Nanobody variants against a DUF4286 domain-containing protein

The target was a DUF4286 domain-containing protein from Sphingobacteriaceae, or possibly one domain of it. Its binding site lay mostly on beta strands, with neighboring loops and part of a helix.

Target sequence: MLLFNVTVIVEEASAADWLSWMKEVHIPQLMETESFVSHRLLKIVDSPNEGVSYCVQFIAESEEKHQSFLALHEKQFIADIYAKYPNKLVVFSTLMEFVA

The binder was a nanobody (VHH) with this starting sequence: EVQLVESGGGLVQPGGSLTLSCAASGFTFSTSAMAWYRQAPGKKRELVAGIQGDGYPNYMDSVKGRFTISRDNAKNSVYLQMNSLRAEDTAVYYCATITYTLDDDGDYFSIEFLWGQGTLVTVSS

Folding the sequences together gives this model.
């Protein structure tokens, strides 16, 4: 199983609006691609950064499904975040594999 | 181990320019997003600019139009070109990334913000 992690650091003034849009619109749209079987959304506490830090984690059951996501959807998913909130945030994405 | 080493800081006059460099090792650089942060005395560390693995940049409003972030994946390096420098740009500048760790069962997830040692930029006449 693979975990696709998206960490977003968003300025305080935009944080509530960004969170609502992610929860109600953008995450559901990604889940509709069926590339992932589950997700969870986390707020990072005790961040030394200015702004608010969030982490959304998507679980893919196979490498094959994740490779399809990379080919078709990943860049657009991230690009849409930037297009919706220009100059308000930065996105860090990372793919991980469960060790056990 | 992940290492980030910043360089290129110094003393510069208002209106001047500097280029900061960051050499990265110990992780898959070409697919990792990178960022520049800065910290002025008595303030929280603030985002300046970010860059995706494919080179797509993002800037905070305070530096947009003056600073340019870039990367060279062949050299595992990220750069910050700073133009039209102002006194308020005086800070320690940090190259940064995020790493993640899963436990053996995959039930525990930890996030680590990683920073280099920083490089000082002083903008003063």
């Amino acid at each position: 199983m693979l975990l696709f992690n998206v960490t977003v650091i968003v300025e305080e003034a935009s944080a509530a609006d960004w969170l609502s849009w992610m929860k109600e619109v953008h995450i559901p749209q990604l889940m509709e691609t069926e590339s992932f079987v589950s997700h969870r959304l986390l707020k990072i506490v005790d961040s030394p950064n200015e702004g608010v830090s969030y982490c959304v984690q998507f679980i893919a059951e196979s490498e094959e499904k994740h490779q399809s996501f990379l080919a078709l959807h990943e860049k657009q998913f991230i690009a849409d975040i930037y297009a919706k909130y220009p100059n308000k945030l930065v996105v860090f994405s990372t793919l991980m594999e469960f060790v056990a | 181990e992940v290492q980030l080493v910043e360089s290129g800081g110094g003393l510069v006059q208002p209106g001047g320019s500097l280029t900061l460099s960051c050499a990265a090792s110990g992780f898959t650089f070409s697919t990792s997003a990178m960022a520049w942060y800065r910290q002025a005395p008595g303030k929280k560390r603030e985002l300046v600019a970010g860059i995706q693995g494919d080179g797509y940049p993002n800037y905070m409003d305070s530096v947009k139009g003056r600073f340019t972030i870039s990367r060279d994946n062949a050299k595992n390096s990220v750069y910050l070109q700073m133009n039209s420098l102002r006194a308020e740009d005086t800070a320690v500048y940090y190259c940064a990334t995020i790493t993640y760790t899963l436990d053996d069962d995959g039930d525990y997830f930890s996030i680590e913000f990683l920073w280099g040692q920083g490089t000082l930029v002083t903008v003063s006449s």

All structures and binding effects described here were computed rather than measured. Numbering runs sequentially along each chain and follows no antibody scheme.

At the start, the binder's CDR3 lay across the target's strands, CDR1 touched target F92, and CDR2 met target Y82 on the helix. The framework reached the target loops around N49 and N87.

Trial 1. A to V at position 33, in CDR1, was predicted to be an affinity-neutral change. Both side chains rested against target F92. The two extra methyl groups brought no evident benefit, even with a new contact between binder M60 and target K88, and the starting design was kept.

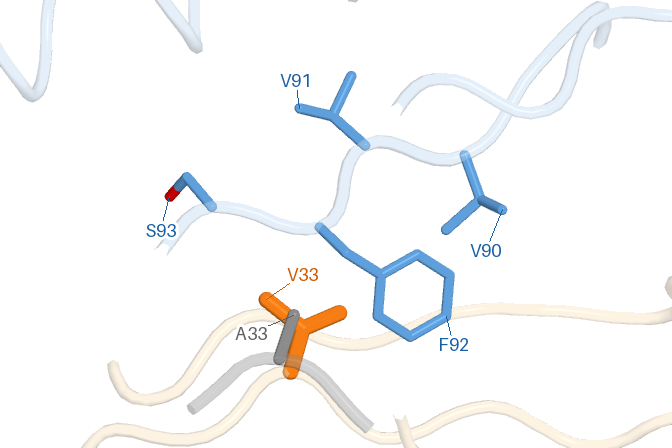
A to V at position 33 near target V90, V91, F92 and S93, with the old side chain gray, the new one orange and target residues blue. Only one of the repeated predictions is pictured each time, with dashes for its possible hydrogen bonds; the text goes by what most predictions agree on, which may be fewer bonds.

Trial 2. N to M at position 58 and Y to F at position 59, both in CDR2, were together neutral with respect to predicted affinity. Methionine gave up asparagine's hydrogen bond to the backbone of target L89, but lay against target N87 and L89 as well as Y82, perhaps an even trade. Position 59 only grazed target N87 with either ring. Neither mutation was kept.

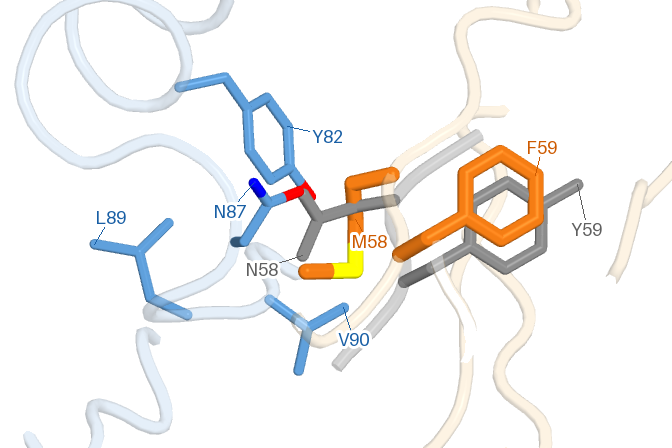
N to M at position 58 and Y to F at position 59, with target Y82, N87, L89 and V90.

Trial 3. Y to S at position 59, in CDR2, was expected to come out far ahead of the best design so far if tested. Where tyrosine had hardly met target N87, serine hydrogen-bonded to it through the binder's backbone. Framework K44 also gained packing against target P48 and hydrogen bonds to the backbone of target S47 and N49. Removing the ring may have let the binder settle more closely. S59 was carried forward.

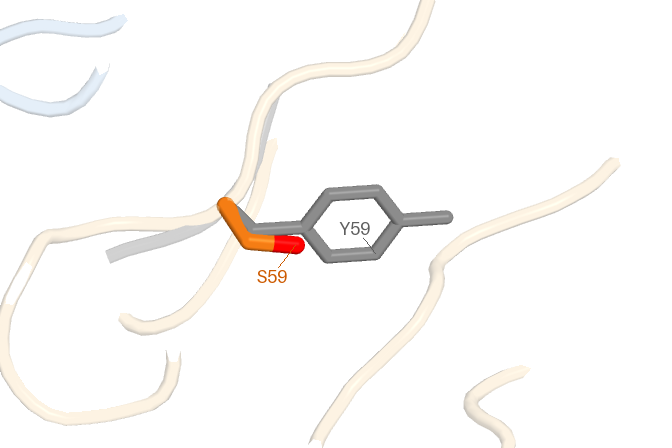
Y to S at position 59, with no target residue near enough to be drawn.

Trial 4. For T to I at position 97 with I to Y at position 98, in CDR3, predicted affinity was compromised. Position 97 lost its faint touch on target F92. Y98 kept target T7 and F92 and reached I9, while binder F113 lost that same residue, suggesting crowding between the rings. Binder N58 and F109 also lost contacts. Neither mutation could be blamed alone, and both were dropped.

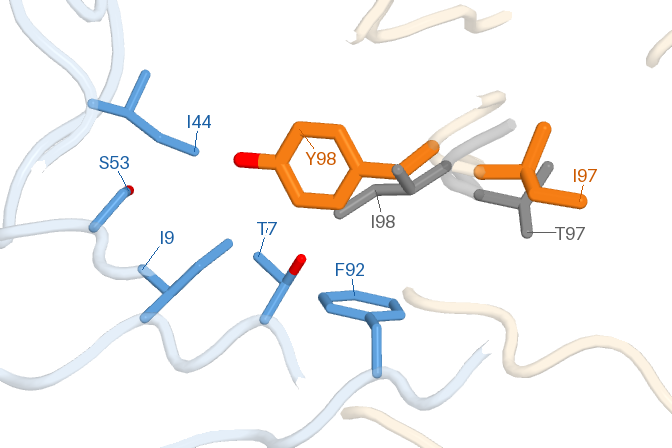
T to I at position 97 and I to Y at position 98, with target T7, I9, I44 and F92.

Trial 5. With L to G at position 102 and F to M at position 113, in CDR3, the binder's hold was predicted to loosen greatly. Glycine had no side chain to cover target L3 and F98, and methionine merely brushed target I9 and N49 where phenylalanine had pressed against I9 and I44. New polar contacts, including a salt bridge from binder D54 to target K75, apparently could not replace the nonpolar packing. The pair was discarded.

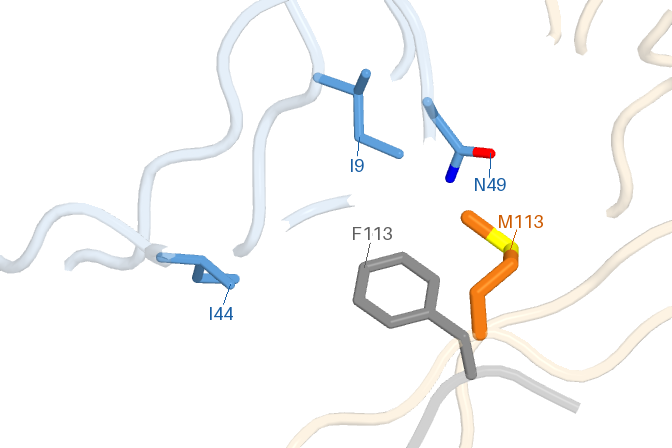
F to M at position 113, with target I9, I44 and N49.

Trial 6. G to W at position 106 with F to E at position 109, in CDR3, was modelled as an affinity-reducing change. W106 gained packing against target I59 and F98 and a backbone hydrogen bond to target R40. E109 hydrogen-bonded to target Q57 but lost the ring's contacts with target N5, Q57 and M96. Putting a charge in place of that ring may have outweighed the gains, and neither mutation was kept.

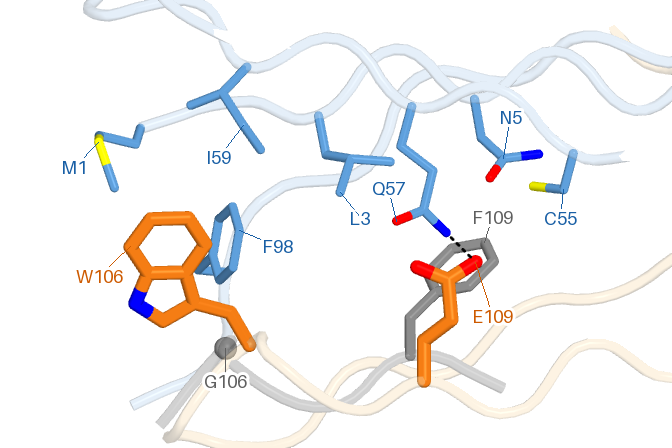
G to W at position 106 and F to E at position 109, with target N5, Q57, I59 and F98.

Trial 7. A to D at position 33, in CDR1, enhanced predicted affinity. Aspartate stayed against target F92 and added a hydrogen bond to the backbone of target S93, although binder Q52 lost its bonds to target Y82 and V91. Since valine had made no difference here, the benefit probably came from accepting a hydrogen bond rather than from added size. D33 was carried forward.

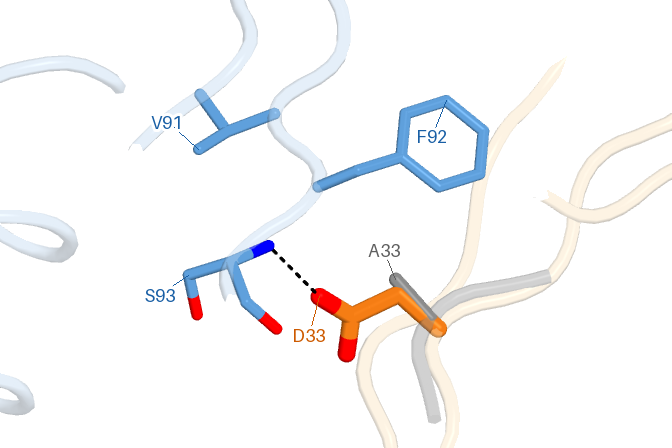
A to D at position 33, with target V91, F92 and S93.

Trial 8. Y to V at position 100, in CDR3, was expected to come out about level with the best design so far. Valine retained target N5 and M96 but lost T94 and the hydrogen bond to T7, while binder F109 exchanged target N5 for L42. The tyrosine hydroxyl thus seemed dispensable, though Y100 stayed.

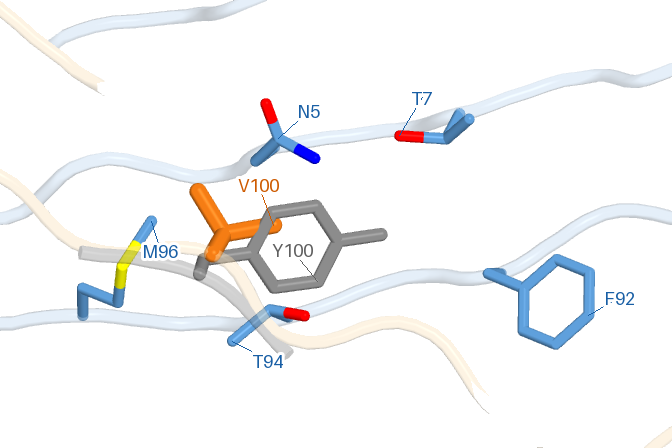
Y to V at position 100, with target N5, T7, T94 and M96.

Trial 9. For F to V at position 113, in CDR3, predicted affinity was severely compromised. Phenylalanine had leaned on target I9, whereas valine only skimmed target N49. The short, branched side chain probably left the space between strand and loop unfilled. F113 was retained.

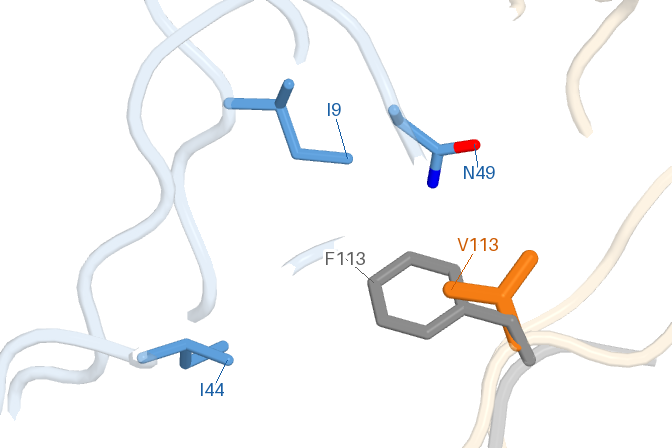
F to V at position 113, with target I9, I44 and N49.

Trial 10. With I to T at position 98 and Y to W at position 100, in CDR3, the modelled hold loosened greatly. Both positions lost target T7, and position 100 also lost target N5, though target F92, T94 and M96 stayed covered. Binder F109 replaced L102 against target L3 and F98. A smaller, polar residue at 98, a bulkier ring at 100, or both may have disturbed the loop's fit. The pair was dropped.

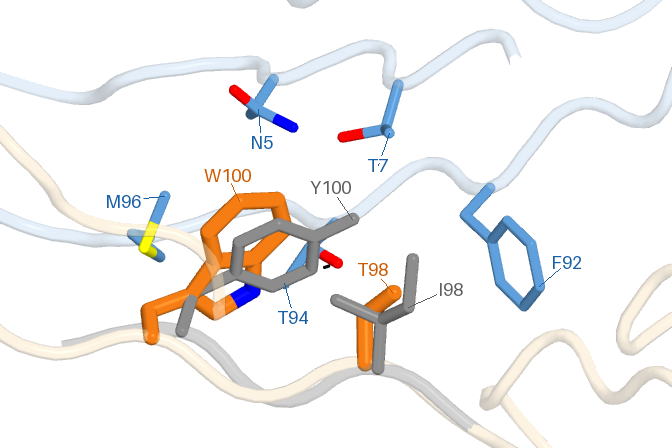
I to T at position 98 and Y to W at position 100, with target N5, T7, F92, T94 and M96.

Trial 11. I to L at position 98 with F to Y at position 113, in CDR3, was computed to be an affinity-enhancing change. Leucine met target T7 and F92 as isoleucine had, while tyrosine only lightly touched target I9 and N49. Binder Q52 regained its hydrogen bond to target Y82, and binder I111 lost target I44. These contacts did not clearly explain the gain, and neither mutation was isolated. Both were carried forward.

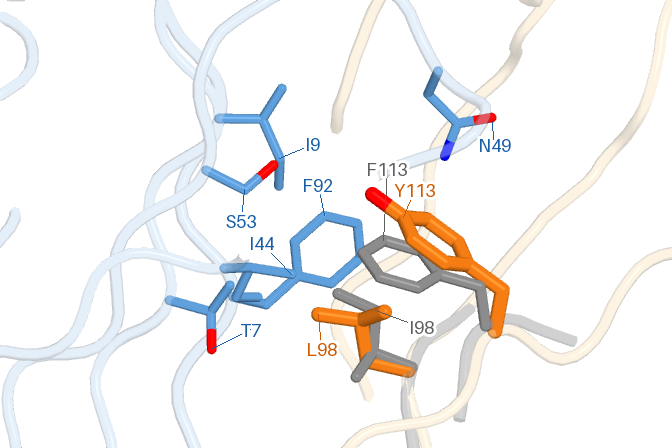
I to L at position 98 and F to Y at position 113, with target T7, I9, N49 and F92.

Trial 12. M to K at position 34, in CDR1, was neutral with respect to predicted affinity. Either residue made only marginal contact with target F92, so the new charge presumably had little bearing on the interface. M34 stayed.

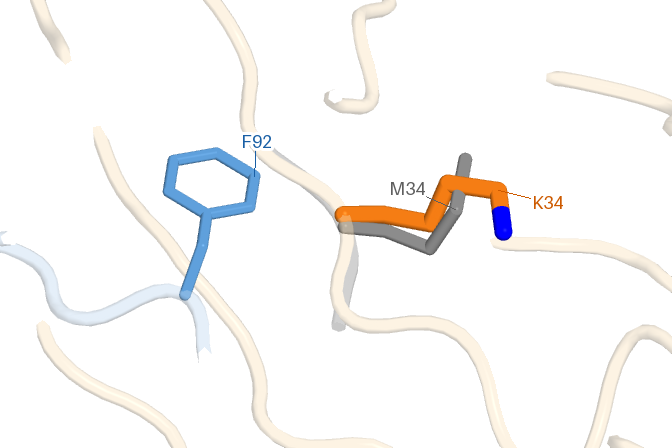
M to K at position 34, with target F92.

Trial 13. D to I at position 104 with I to W at position 111, in CDR3, was expected to fall behind the best design so far. Position 104 still lay against target V99 and A100, but position 111 moved from target C55 to I44, and binder Y100 picked up target N5. Tryptophan may have been too large for the spot beside C55, although losing the charge at 104 could also have mattered. Neither was kept.

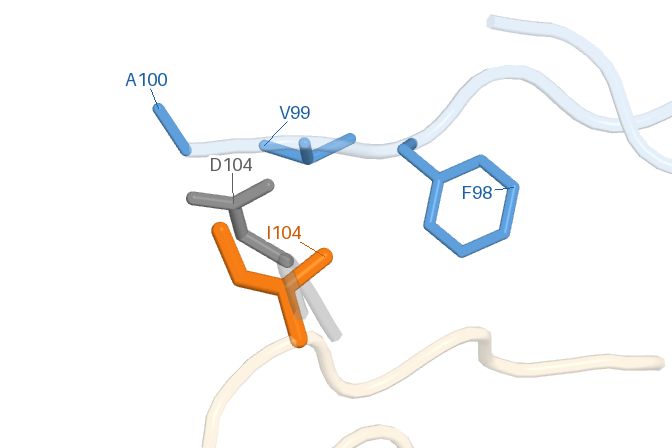
D to I at position 104, with target F98, V99 and A100.

Trial 14. For D to E at position 104, in CDR3, predicted affinity was essentially unaltered. Glutamate preserved the charge and the contacts with target V99 and A100 at the chain's end, where an extra methylene seemed easy to accommodate. D104 stayed.

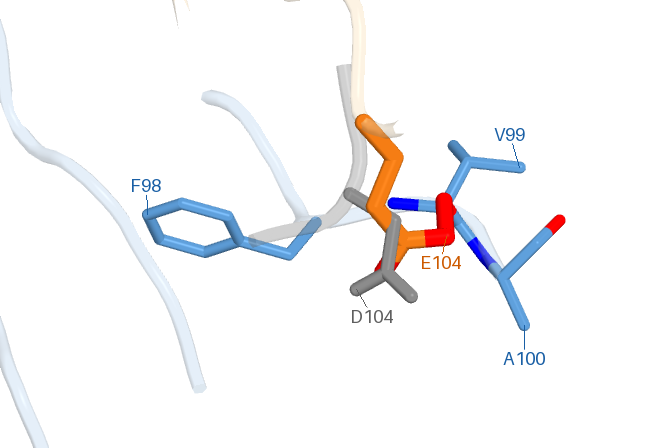
D to E at position 104, with target F98, V99 and A100.

Trial 15. With S to D at position 59, in CDR2, the binder's grip was predicted to hold steady. Aspartate kept the backbone hydrogen bond to target N87 and added one from its side chain. That bond may only have repaid the cost of taking water away from the carboxylate. S59 stayed.

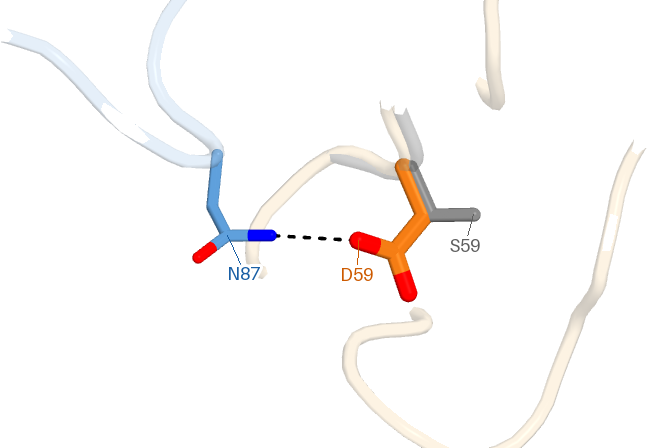
S to D at position 59, with target N87.

Trial 16. Y to R at position 56, in CDR2, with Y to G at position 100, in CDR3, was predicted to be a strongly affinity-reducing change. Arginine left target Y82 for a salt bridge with target E74 and contacts with K75, and binder Q52 lost its bond to Y82. Glycine gave up target T94 and scarcely reached M96. Either missing ring could have caused the decline, and both mutations were discarded.

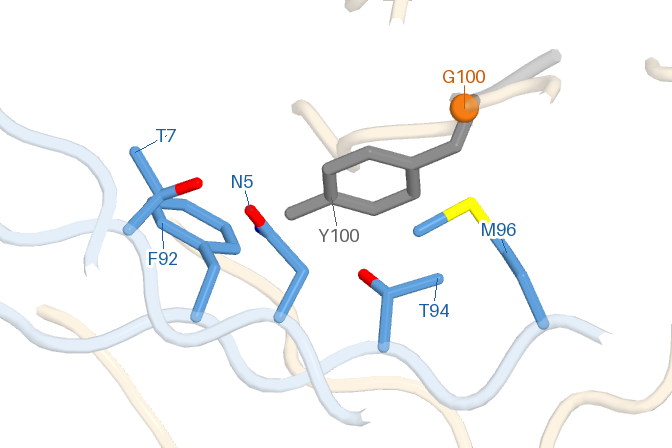
Y to G at position 100, with target N5, T7, T94 and M96.

Trial 17. Y to L at position 113, in CDR3, sharply reduced predicted affinity. Leucine lost the light touch on target I9 and only grazed N49. Binder K44 also lost its hydrogen bond to the backbone of target N49, and binder L102 came away from target F98. Together with the valine result, this suggested that a ring here mattered more than its sparse contacts implied. Y113 was retained.

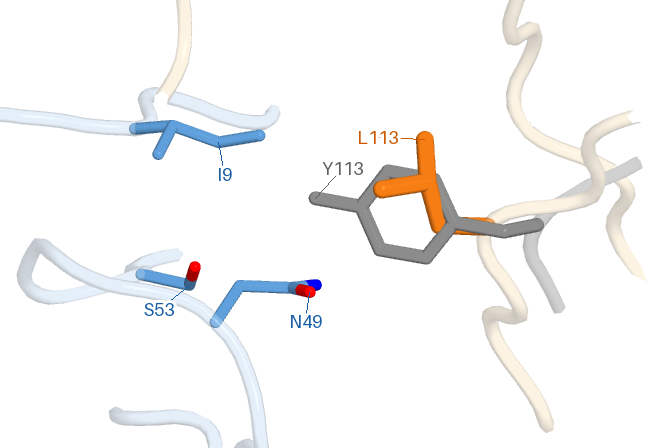
Y to L at position 113, with target I9, N49 and S53.

Trial 18. Y to F at position 56, in CDR2, was expected to finish about level with the best design so far. Both rings rested against target Y82, so the hydroxyl appeared to contribute little. Y56 stayed.

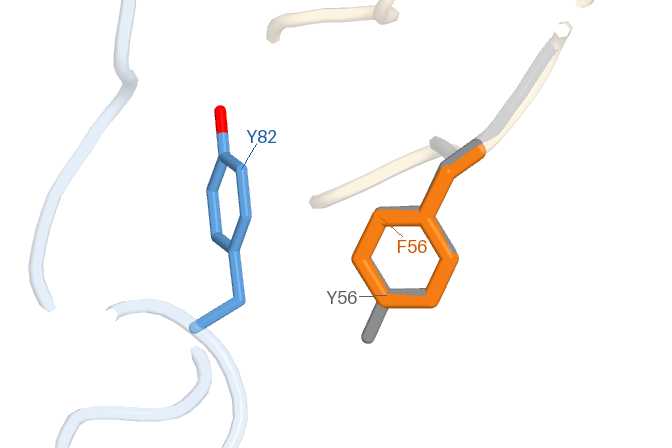
Y to F at position 56, with target Y82.

Trial 19. For L to R at position 98, in CDR3, predicted affinity was severely compromised. Arginine left target T7 and F92 for I9, and binder K44 and Q52 lost hydrogen bonds, despite new contacts elsewhere in CDR3. A long, charged side chain probably suited this largely nonpolar patch poorly. L98 was retained.

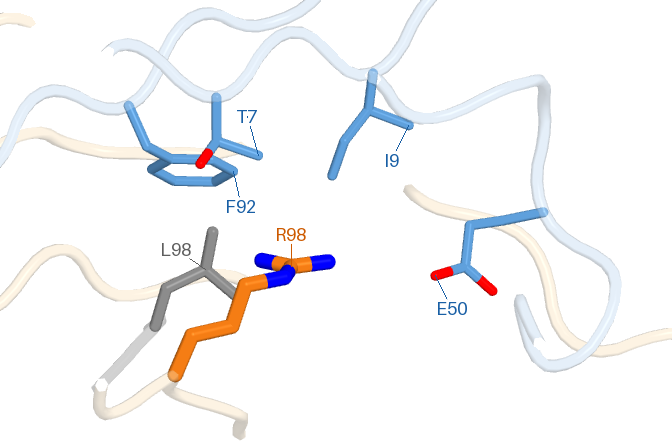
L to R at position 98, with target T7, I9, E50 and F92.

The best design overall was that of trial 11, which ranked far above the start in predicted binding. It carried A to D at position 33, Y to S at position 59, I to L at position 98 and F to Y at position 113.

Final sequence: EVQLVESGGGLVQPGGSLTLSCAASGFTFSTSDMAWYRQAPGKKRELVAGIQGDGYPNSMDSVKGRFTISRDNAKNSVYLQMNSLRAEDTAVYYCATLTYTLDDDGDYFSIEYLWGQGTLVTVSS

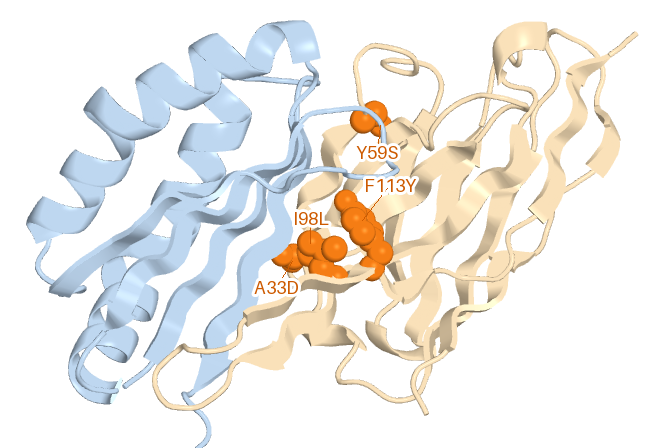
The final complex, with the target pale blue, the binder pale orange and the side chains that differ from the start as orange spheres.

The predictions favored a binder that covered the target's strands with nonpolar CDR3 side chains. They preferred a medium aliphatic residue at position 98, against target T7 and F92, and an aromatic ring at 113, near target I9, with leucine and tyrosine the best pairing tried. Position 100 accepted tyrosine or valine over target M96. Paired mutations gave less certain support for keeping binder L102 against target L3 and F98, binder F109 against target Q57 and M96, and binder I111 against target C55.

Around that core, the predictions favored aspartate at binder position 33 to bond with the backbone of target S93, and a small polar residue, serine or aspartate, at 59 beside target N87. Either tyrosine or phenylalanine served at 56 against target Y82, while framework K44, R45 and D61 engaged the flanking loops. The clearest things to avoid were arginine at 98, an aliphatic residue at 113 and a bulky ring at 59. Variants that gave up aromatic packing for charged contacts also fared poorly in predicted binding, even when they gained hydrogen bonds or a salt bridge.